Redesigning a minibinder for a bacterial DUF1330 domain-containing protein

The target is a DUF1330 domain-containing protein from bacteria.

Target sequence: MAAYFICTMTIHDPDNYKNYTALTPETVARFGGKFLTRGDAVMTVEGPEFTERLVILEFPDRETALSWYHDADYQTASAFRRASSQGRMILQEGRDNKVNPDPKI

Starting design: HHLSKAEMRRRAEFRRALTRLLAKLFEHGGDEALKEILEVAEKEARKHGSELGKKVIKLVKEFVAKGEPRMKFINKVVKEIVKDRAEAEALNQ

Computed backbone of the complex, before any changes:
Amino acid sequence: MAAYFICTMTIHDPDNYKNYTALTPETVARFGGKFLTRGDAVMTVEGPEFTERLVILEFPDRETALSWYHDADYQTASAFRRASSQGRMILQEGRDNKVNPDPKI
Amino acid sequence: HHLSKAEMRRRAEFRRALTRLLAKLFEHGGDEALKEILEVAEKEARKHGSELGKKVIKLVKEFVAKGEPRMKFINKVVKEIVKDRAEAEALNQ
Repeated sequence: MAAYFICTMTIHDPDNYKNYTALTPETVARFGGKFLTRGDAVMTVEGPEFTERLVILEFPDRETALSWYHDADYQTASAFRRASSQGRMILQEGRDNKVNPDPKI
Repeated sequence: HHLSKAEMRRRAEFRRALTRLLAKLFEHGGDEALKEILEVAEKEARKHGSELGKKVIKLVKEFVAKGEPRMKFINKVVKEIVKDRAEAEALNQ
């Protein structure tokens, strides 16, 4: 099943952050990943205004997504991100909703 | 004219080496990382006629001569790395 990195951040040094965004698409492509978004404007439909940058990446599966994250070239480029922004990266595996649509709360 | 798989791999390895050295320069500064960048670029330009190598040599000389901010130099080299990848991909068709 496809897996999704959902990444949110606040950028305090855009010039340095641009080094990260210039270098990382090659690493994403090497692992068969796709940018589903890339910091596009976000509309807050309900609740407090969302003001961070949002990036969603799709990978073929969870193990491939983790292999990308730990890739030496990605990690090297991520130094520019860590120095220029604060945020989080979370990974969610997709699922087949036909059999078990919702786990008990 | 297509690039061989070996040539594509060698160019990709050079781009990765430059990226690692730029990150080192960014994080630690100092002349060691800059010297290594120049050495790797000179080797690629001399041994393989690398256009990226020639451009990086020029950028290092300008950086030293002008006393540019480190980030301006890094941004310029990153732009050349991205261009080299795009050019290599176009020639692979």

All structures and effects on binding described here are computer predictions, with no measurement behind them.

The first design is F26->L + M71->Q. In the binder's first helix, F26 rests against target N16, F80 and A83, while M71, in the fourth helix, lies against target N16. Predicted binding is improved, and this becomes the working design. L26 keeps the same partners, and Q71 touches target D15 and hydrogen bonds to N16. An amide plausibly suits this polar spot better than methionine, although either change could be responsible.

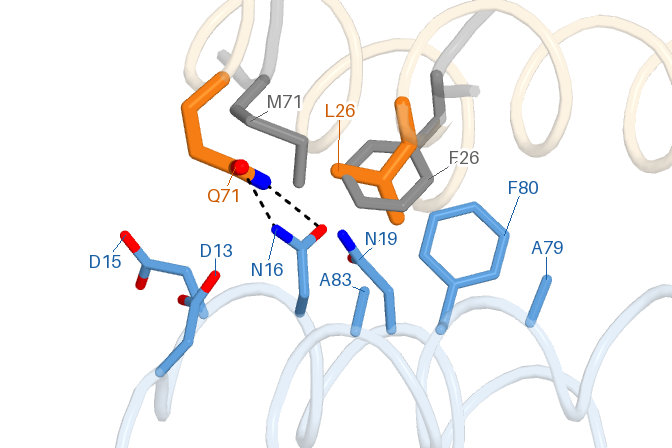
F26->L and M71->Q beside target D15, N16, F80 and A83, with old side chains gray, new ones orange and target residues blue. The close-ups each come from a single predicted structure, whose polar contacts are dashed; only those that persist from model to model count as bonds in the text.

Next comes Q71->V + V78->P, replacing that glutamine and a fourth-helix valine that sits against target N19 and L23. The pair is predicted to destabilize the complex severely, and no reliable binding mode emerges. Valine cannot make the glutamine's hydrogen bond, and proline probably distorts the helix where it meets the target.

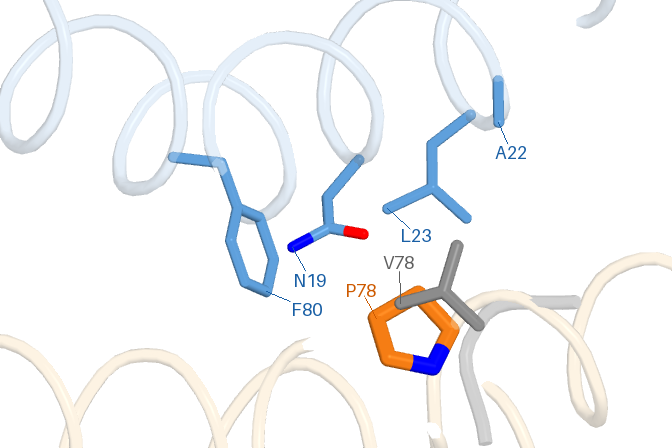
V78->P with target N19, A22, L23 and F80.

In H28->N + R85->W, the first-helix histidine has no lasting contact with the target, and the fourth-helix arginine leans on target E26. Predicted binding is essentially unchanged, so the working design stays. W85 also lies against E26, suggesting that this contact does not require a positive charge.

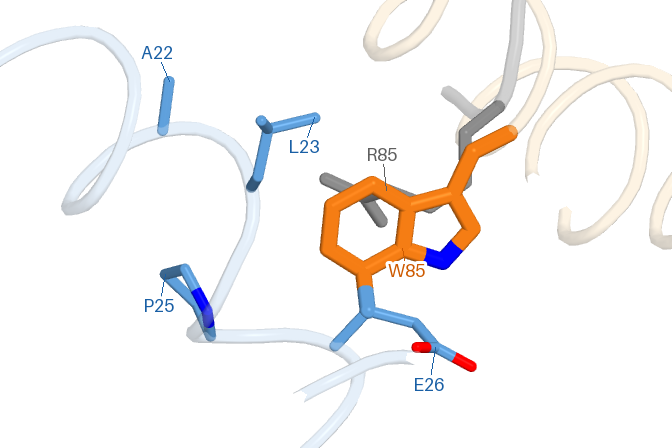
R85->W with target A22, L23, P25 and E26.

R70->L + R85->W pairs the same replacement next to target E26 with a change at a fourth-helix arginine that makes no regular contact. Predicted affinity falls. W85 touches E26 and hydrogen bonds to it, but binder L26 loses target A83. Since the tryptophan was tolerated before, suspicion rests on R70->L, perhaps acting indirectly.

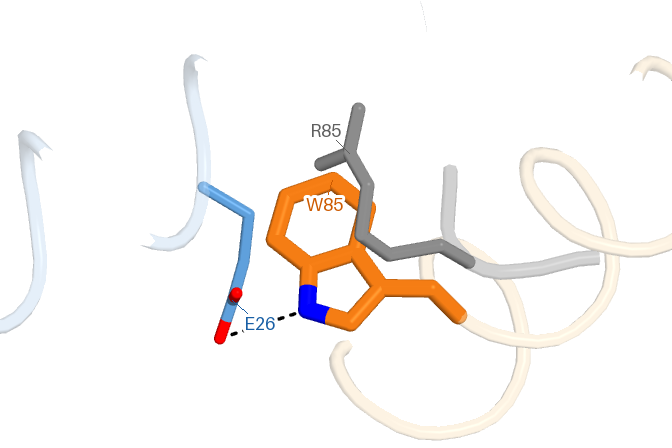
R85->W with target E26.

The next design is E27->I + K47->E + N75->S + A88->E. Binder E27 grazes target A79, and N75, in the fourth helix, hydrogen bonds to target N19; K47 and A88 make no steady contact. Predicted binding is reduced. S75 still bonds to N19 and I27 still grazes A79, but binder Q71 now touches target N16 without its hydrogen bond. The shorter serine may shift the helix, though the two added negative charges could also matter.

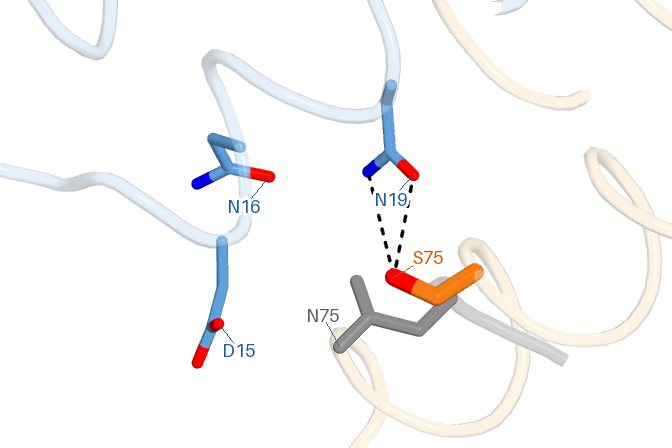
N75->S with target D15, N16 and N19.

R20->K + L26->N + Q71->D + I74->M involves both contacting helices. Binder R20 brushes target T76, L26 covers N16, F80 and A83, Q71 meets D15 and N16, and I74 sits against F80. The set is predicted to destabilize the complex. K20 touches T76 and N26 hydrogen bonds to N16, but N26 loses A83 and M74 leaves F80, merely brushing N19. D71 lands near target D13, another negative charge. Repulsion and a poorer nonpolar fit are both plausible causes.

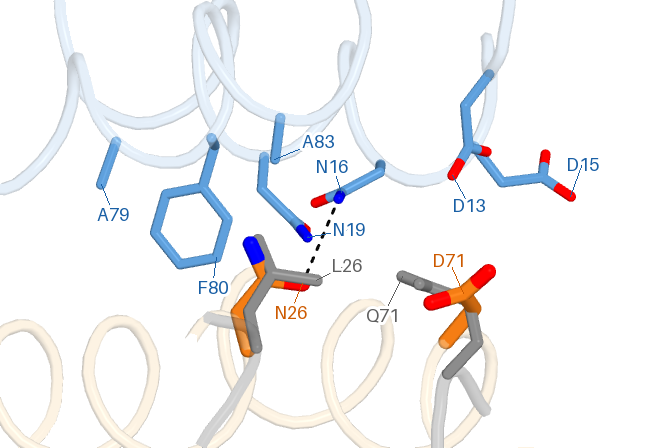
L26->N and Q71->D with target D13, D15, N16, F80 and A83.

In L22->W + Q71->F + N75->Q + R85->K, the old residues are a first-helix leucine just reaching target F80, the two amides bonded to target N16 and N19, and the arginine on target E26. Predicted affinity falls steeply, and the binder finds no convincing placement. Two large rings may crowd the interface, and phenylalanine cannot replace the glutamine's hydrogen bond, but the causes cannot be separated.

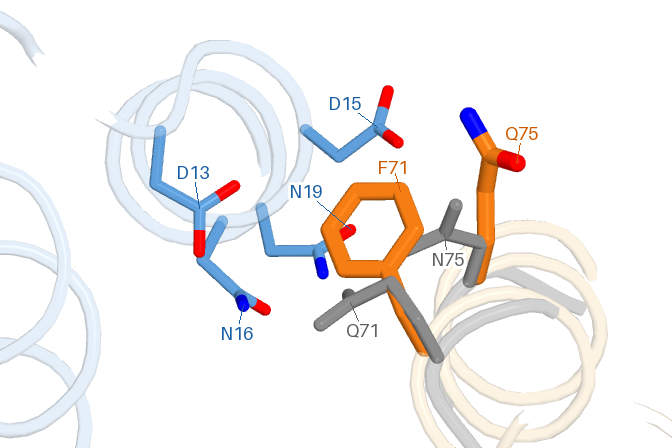
Q71->F and N75->Q laid onto the earlier design's pose, with target D13, D15, N16 and N19.

H28->N + V82->A + R85->W revisits the noncontacting histidine and the arginine on target E26, and also changes a fourth-helix valine that touches target A22. Predicted affinity rises, and all three changes enter the working design. A82 keeps A22, while W85 spreads across target P25 and E26. Binder R15 gains a salt bridge to E26 and I81 reaches target L23, although binder T19 and L26 lose target T76 and A83, respectively. The other two changes were neutral together, so V82->A makes the difference in this setting. The smaller side chain probably lets the helix and its tryptophan settle closer.

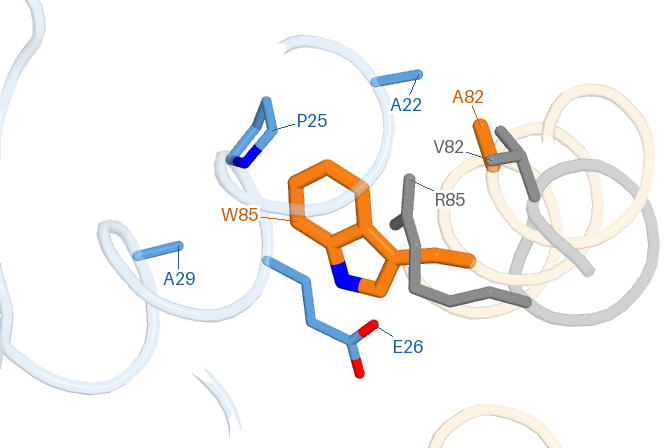
R85->W and V82->A with target A22, P25, E26 and A29.

R16->K + I74->V alters a first-helix arginine that lies against target D73 and forms a salt bridge with it, along with the isoleucine on target F80. Predicted binding is greatly reduced, with no dependable arrangement of the two proteins. Both changes look conservative, and lysine keeps the charge. Valine may be too short to pack well against F80, but its effect is not isolated.

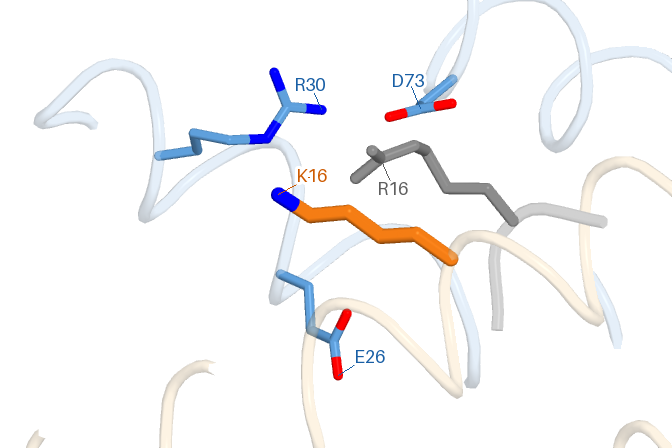
R16->K with target E26, R30 and D73.

With A12->S + R20->N, both changes are in the first helix, where A12 skims target E26 and R20 lies along target T76. The pair is predicted to destabilize the complex strongly. The new residues keep the same neighbors, so the contacts offer no explanation. Serine and asparagine both favor helices less than the residues they replace, which may contribute.

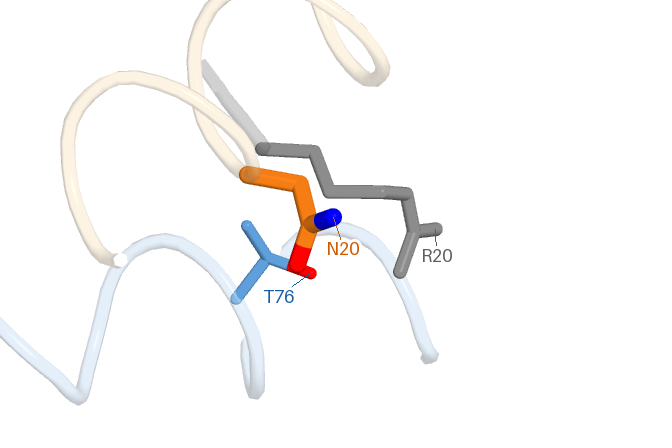
R20->N with target T76.

K24->A + L59->I concerns residues in the first and third helices, neither in steady contact with the target. Predicted binding is improved, and both changes are carried forward. The new residues make no lasting contact either, and binder L26 loses target N16. Nothing at the interface accounts for the gain, which may come from the binder's own fold.

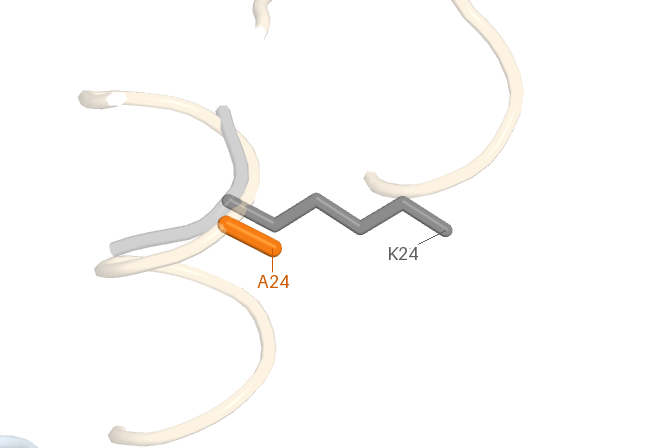
K24->A, with no target residue close enough to be drawn.

In L26->N + E27->D, the leucine now rests on target F80, and the neighboring glutamate has no stable partner on the target. Predicted affinity falls sharply. N26 remains against F80 and D27 makes no steady contact, while binder Q71 loses target D15. A polar amide is probably a poor cover for an aromatic ring, and both replacements tend to weaken a helix.

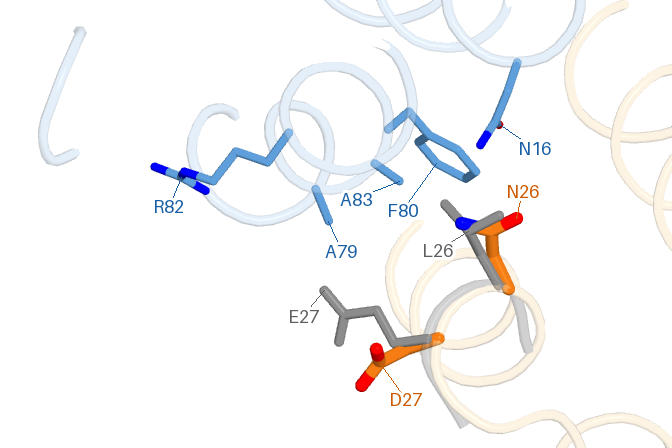
L26->N and E27->D with target N16, A79, F80 and A83.

T19->I + N75->S changes a first-helix threonine on target L23 and the asparagine that touches target D15 and hydrogen bonds to N19. Predicted binding is much reduced. I19 reaches both L23 and T76 on the target, but S75 hardly meets N19. The binder's R15 salt bridge disappears, as do the contacts of Q71 with target D15 and A82 with target A22. The bulkier isoleucine may tilt the binder, or serine may hold it less well; both designs containing S75 have lost ground.

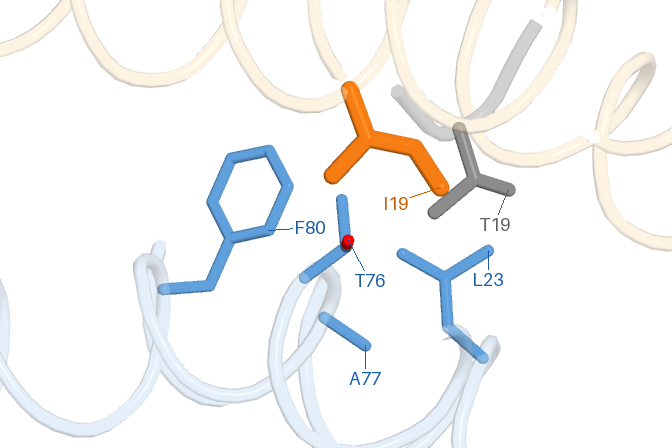
T19->I with target L23, T76, A77 and F80.

The next design is R9->E + R16->Q + E27->I + I37->F. Of these binder residues only R16 engages the target consistently, through its packing and salt bridge with D73. The set is predicted to stabilize the complex and becomes the working design. Q16 stays against D73 without the salt bridge, I27 brushes target A79, and binder L22 now packs against target F80. E9 and F37 make no steady contact. Better nonpolar packing may explain the gain, though no single change can be credited. The salt bridge to D73 appears dispensable here.

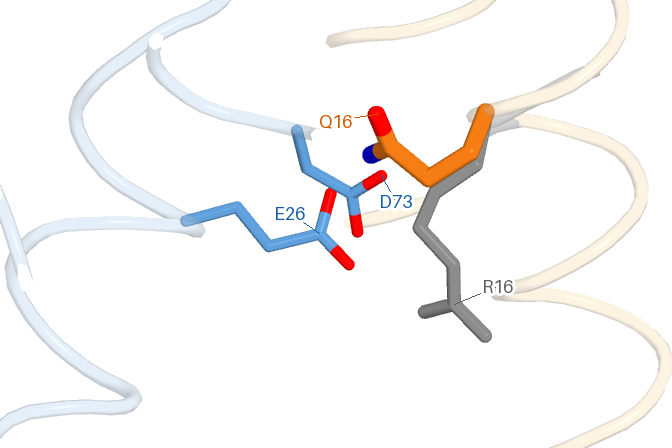
R16->Q with target E26 and D73.

In R20->K + L22->M + A23->M + Q71->F, binder R20 touches target T76, L22 touches F80, A23 lightly meets T76, A79 and F80, and Q71 holds D15 and N16. Predicted affinity falls a long way, and no trustworthy complex is obtained. Methionine may not fit where the small alanine faces the target helix, and the hydrogen bond from position 71 is again impossible.

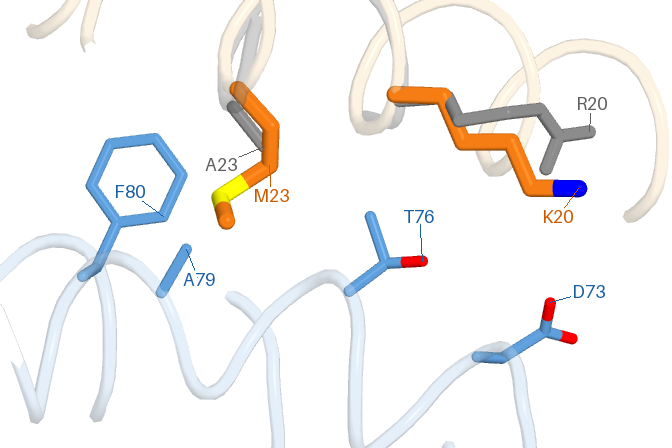
A23->M and R20->K laid onto the earlier design's pose, with target D73, T76, A79 and F80.

Q71->F + I74->V + I81->G runs along the fourth helix, whose old residues meet target D15 and N16, F80, and L23, respectively. It is predicted to destabilize the complex severely, leaving the binder's position uncertain. The changes remove a hydrogen-bonding group, trim two nonpolar side chains and put flexible glycine into a helix, and any of these could be costly.

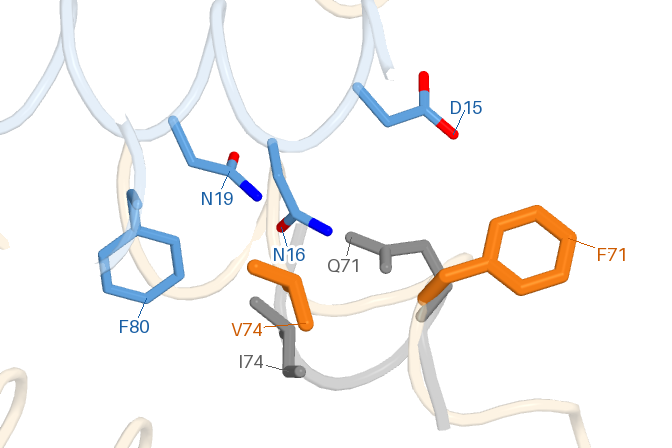
Q71->F and I74->V laid onto the earlier design's pose, with target D15, N16, N19 and F80.

R15->Y + V78->I replaces the arginine paired with target E26 and the valine against target N19 and L23. Predicted binding is sharply reduced. Y15 finds no lasting partner, while I78 adds target F80 to its contacts. Binder T19, A23 and L26 gain target T76, F80 and N16, respectively, but R20 loses T76, I81 loses L23 and W85 loses P25. The lost salt bridge may be to blame, or the larger isoleucine may rock the binder away from that end of the site.

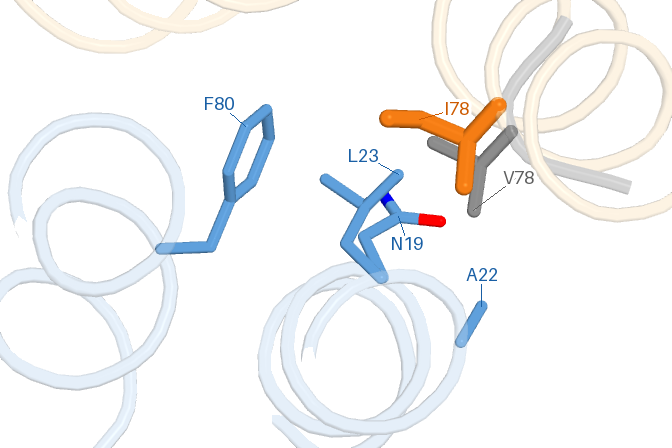
V78->I with target N19, A22, L23 and F80.

The best design overall is the one made by R9->E + R16->Q + E27->I + I37->F, which also carries F26->L, M71->Q, H28->N, V82->A, R85->W, K24->A and L59->I. Its interface is modelled with confidence, and its predicted binding is greatly improved over the start.

Final design: HHLSKAEMERRAEFRQALTRLLAALLINGGDEALKEFLEVAEKEARKHGSELGKKVIKIVKEFVAKGEPRQKFINKVVKEIAKDWAEAEALNQ

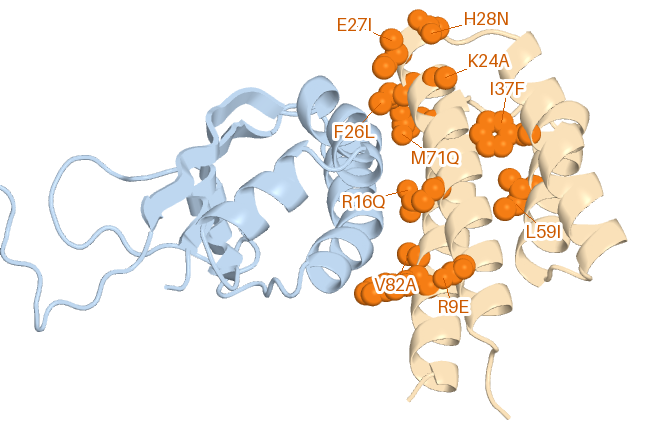
The whole final complex, with the target pale blue, the binder pale orange and side chains that differ from the start as orange spheres.

For this target, the predictions favor a binder whose first and fourth helices surround a nonpolar center with medium-sized side chains. Binder L22, L26 and I74 cover target F80, with L26 also reaching A83, while T19, V78 and I81 cover target L23. At one edge they favor neutral amides, with binder Q71 and N75 hydrogen bonding to target N16 and N19. At the other, they favor a small A82 against target A22, the broad ring of W85 over P25 and E26, and a positive R15 paired with E26. Binder Q16 and R20 offer long polar side chains to target D73 and T76, and the contact with D73 need not be charged.

The predictions disfavor designs with an acidic or nonpolar residue at binder position 71, asparagine at 26, serine at 75, a shortened side chain at 74, or proline or glycine in the contacting part of the fourth helix. Added bulk at binder positions 19, 22, 23 and 78 also appears only in designs predicted to bind less well, even when it brings new contacts. These changes all came in combinations, so the case against any one of them remains an inference.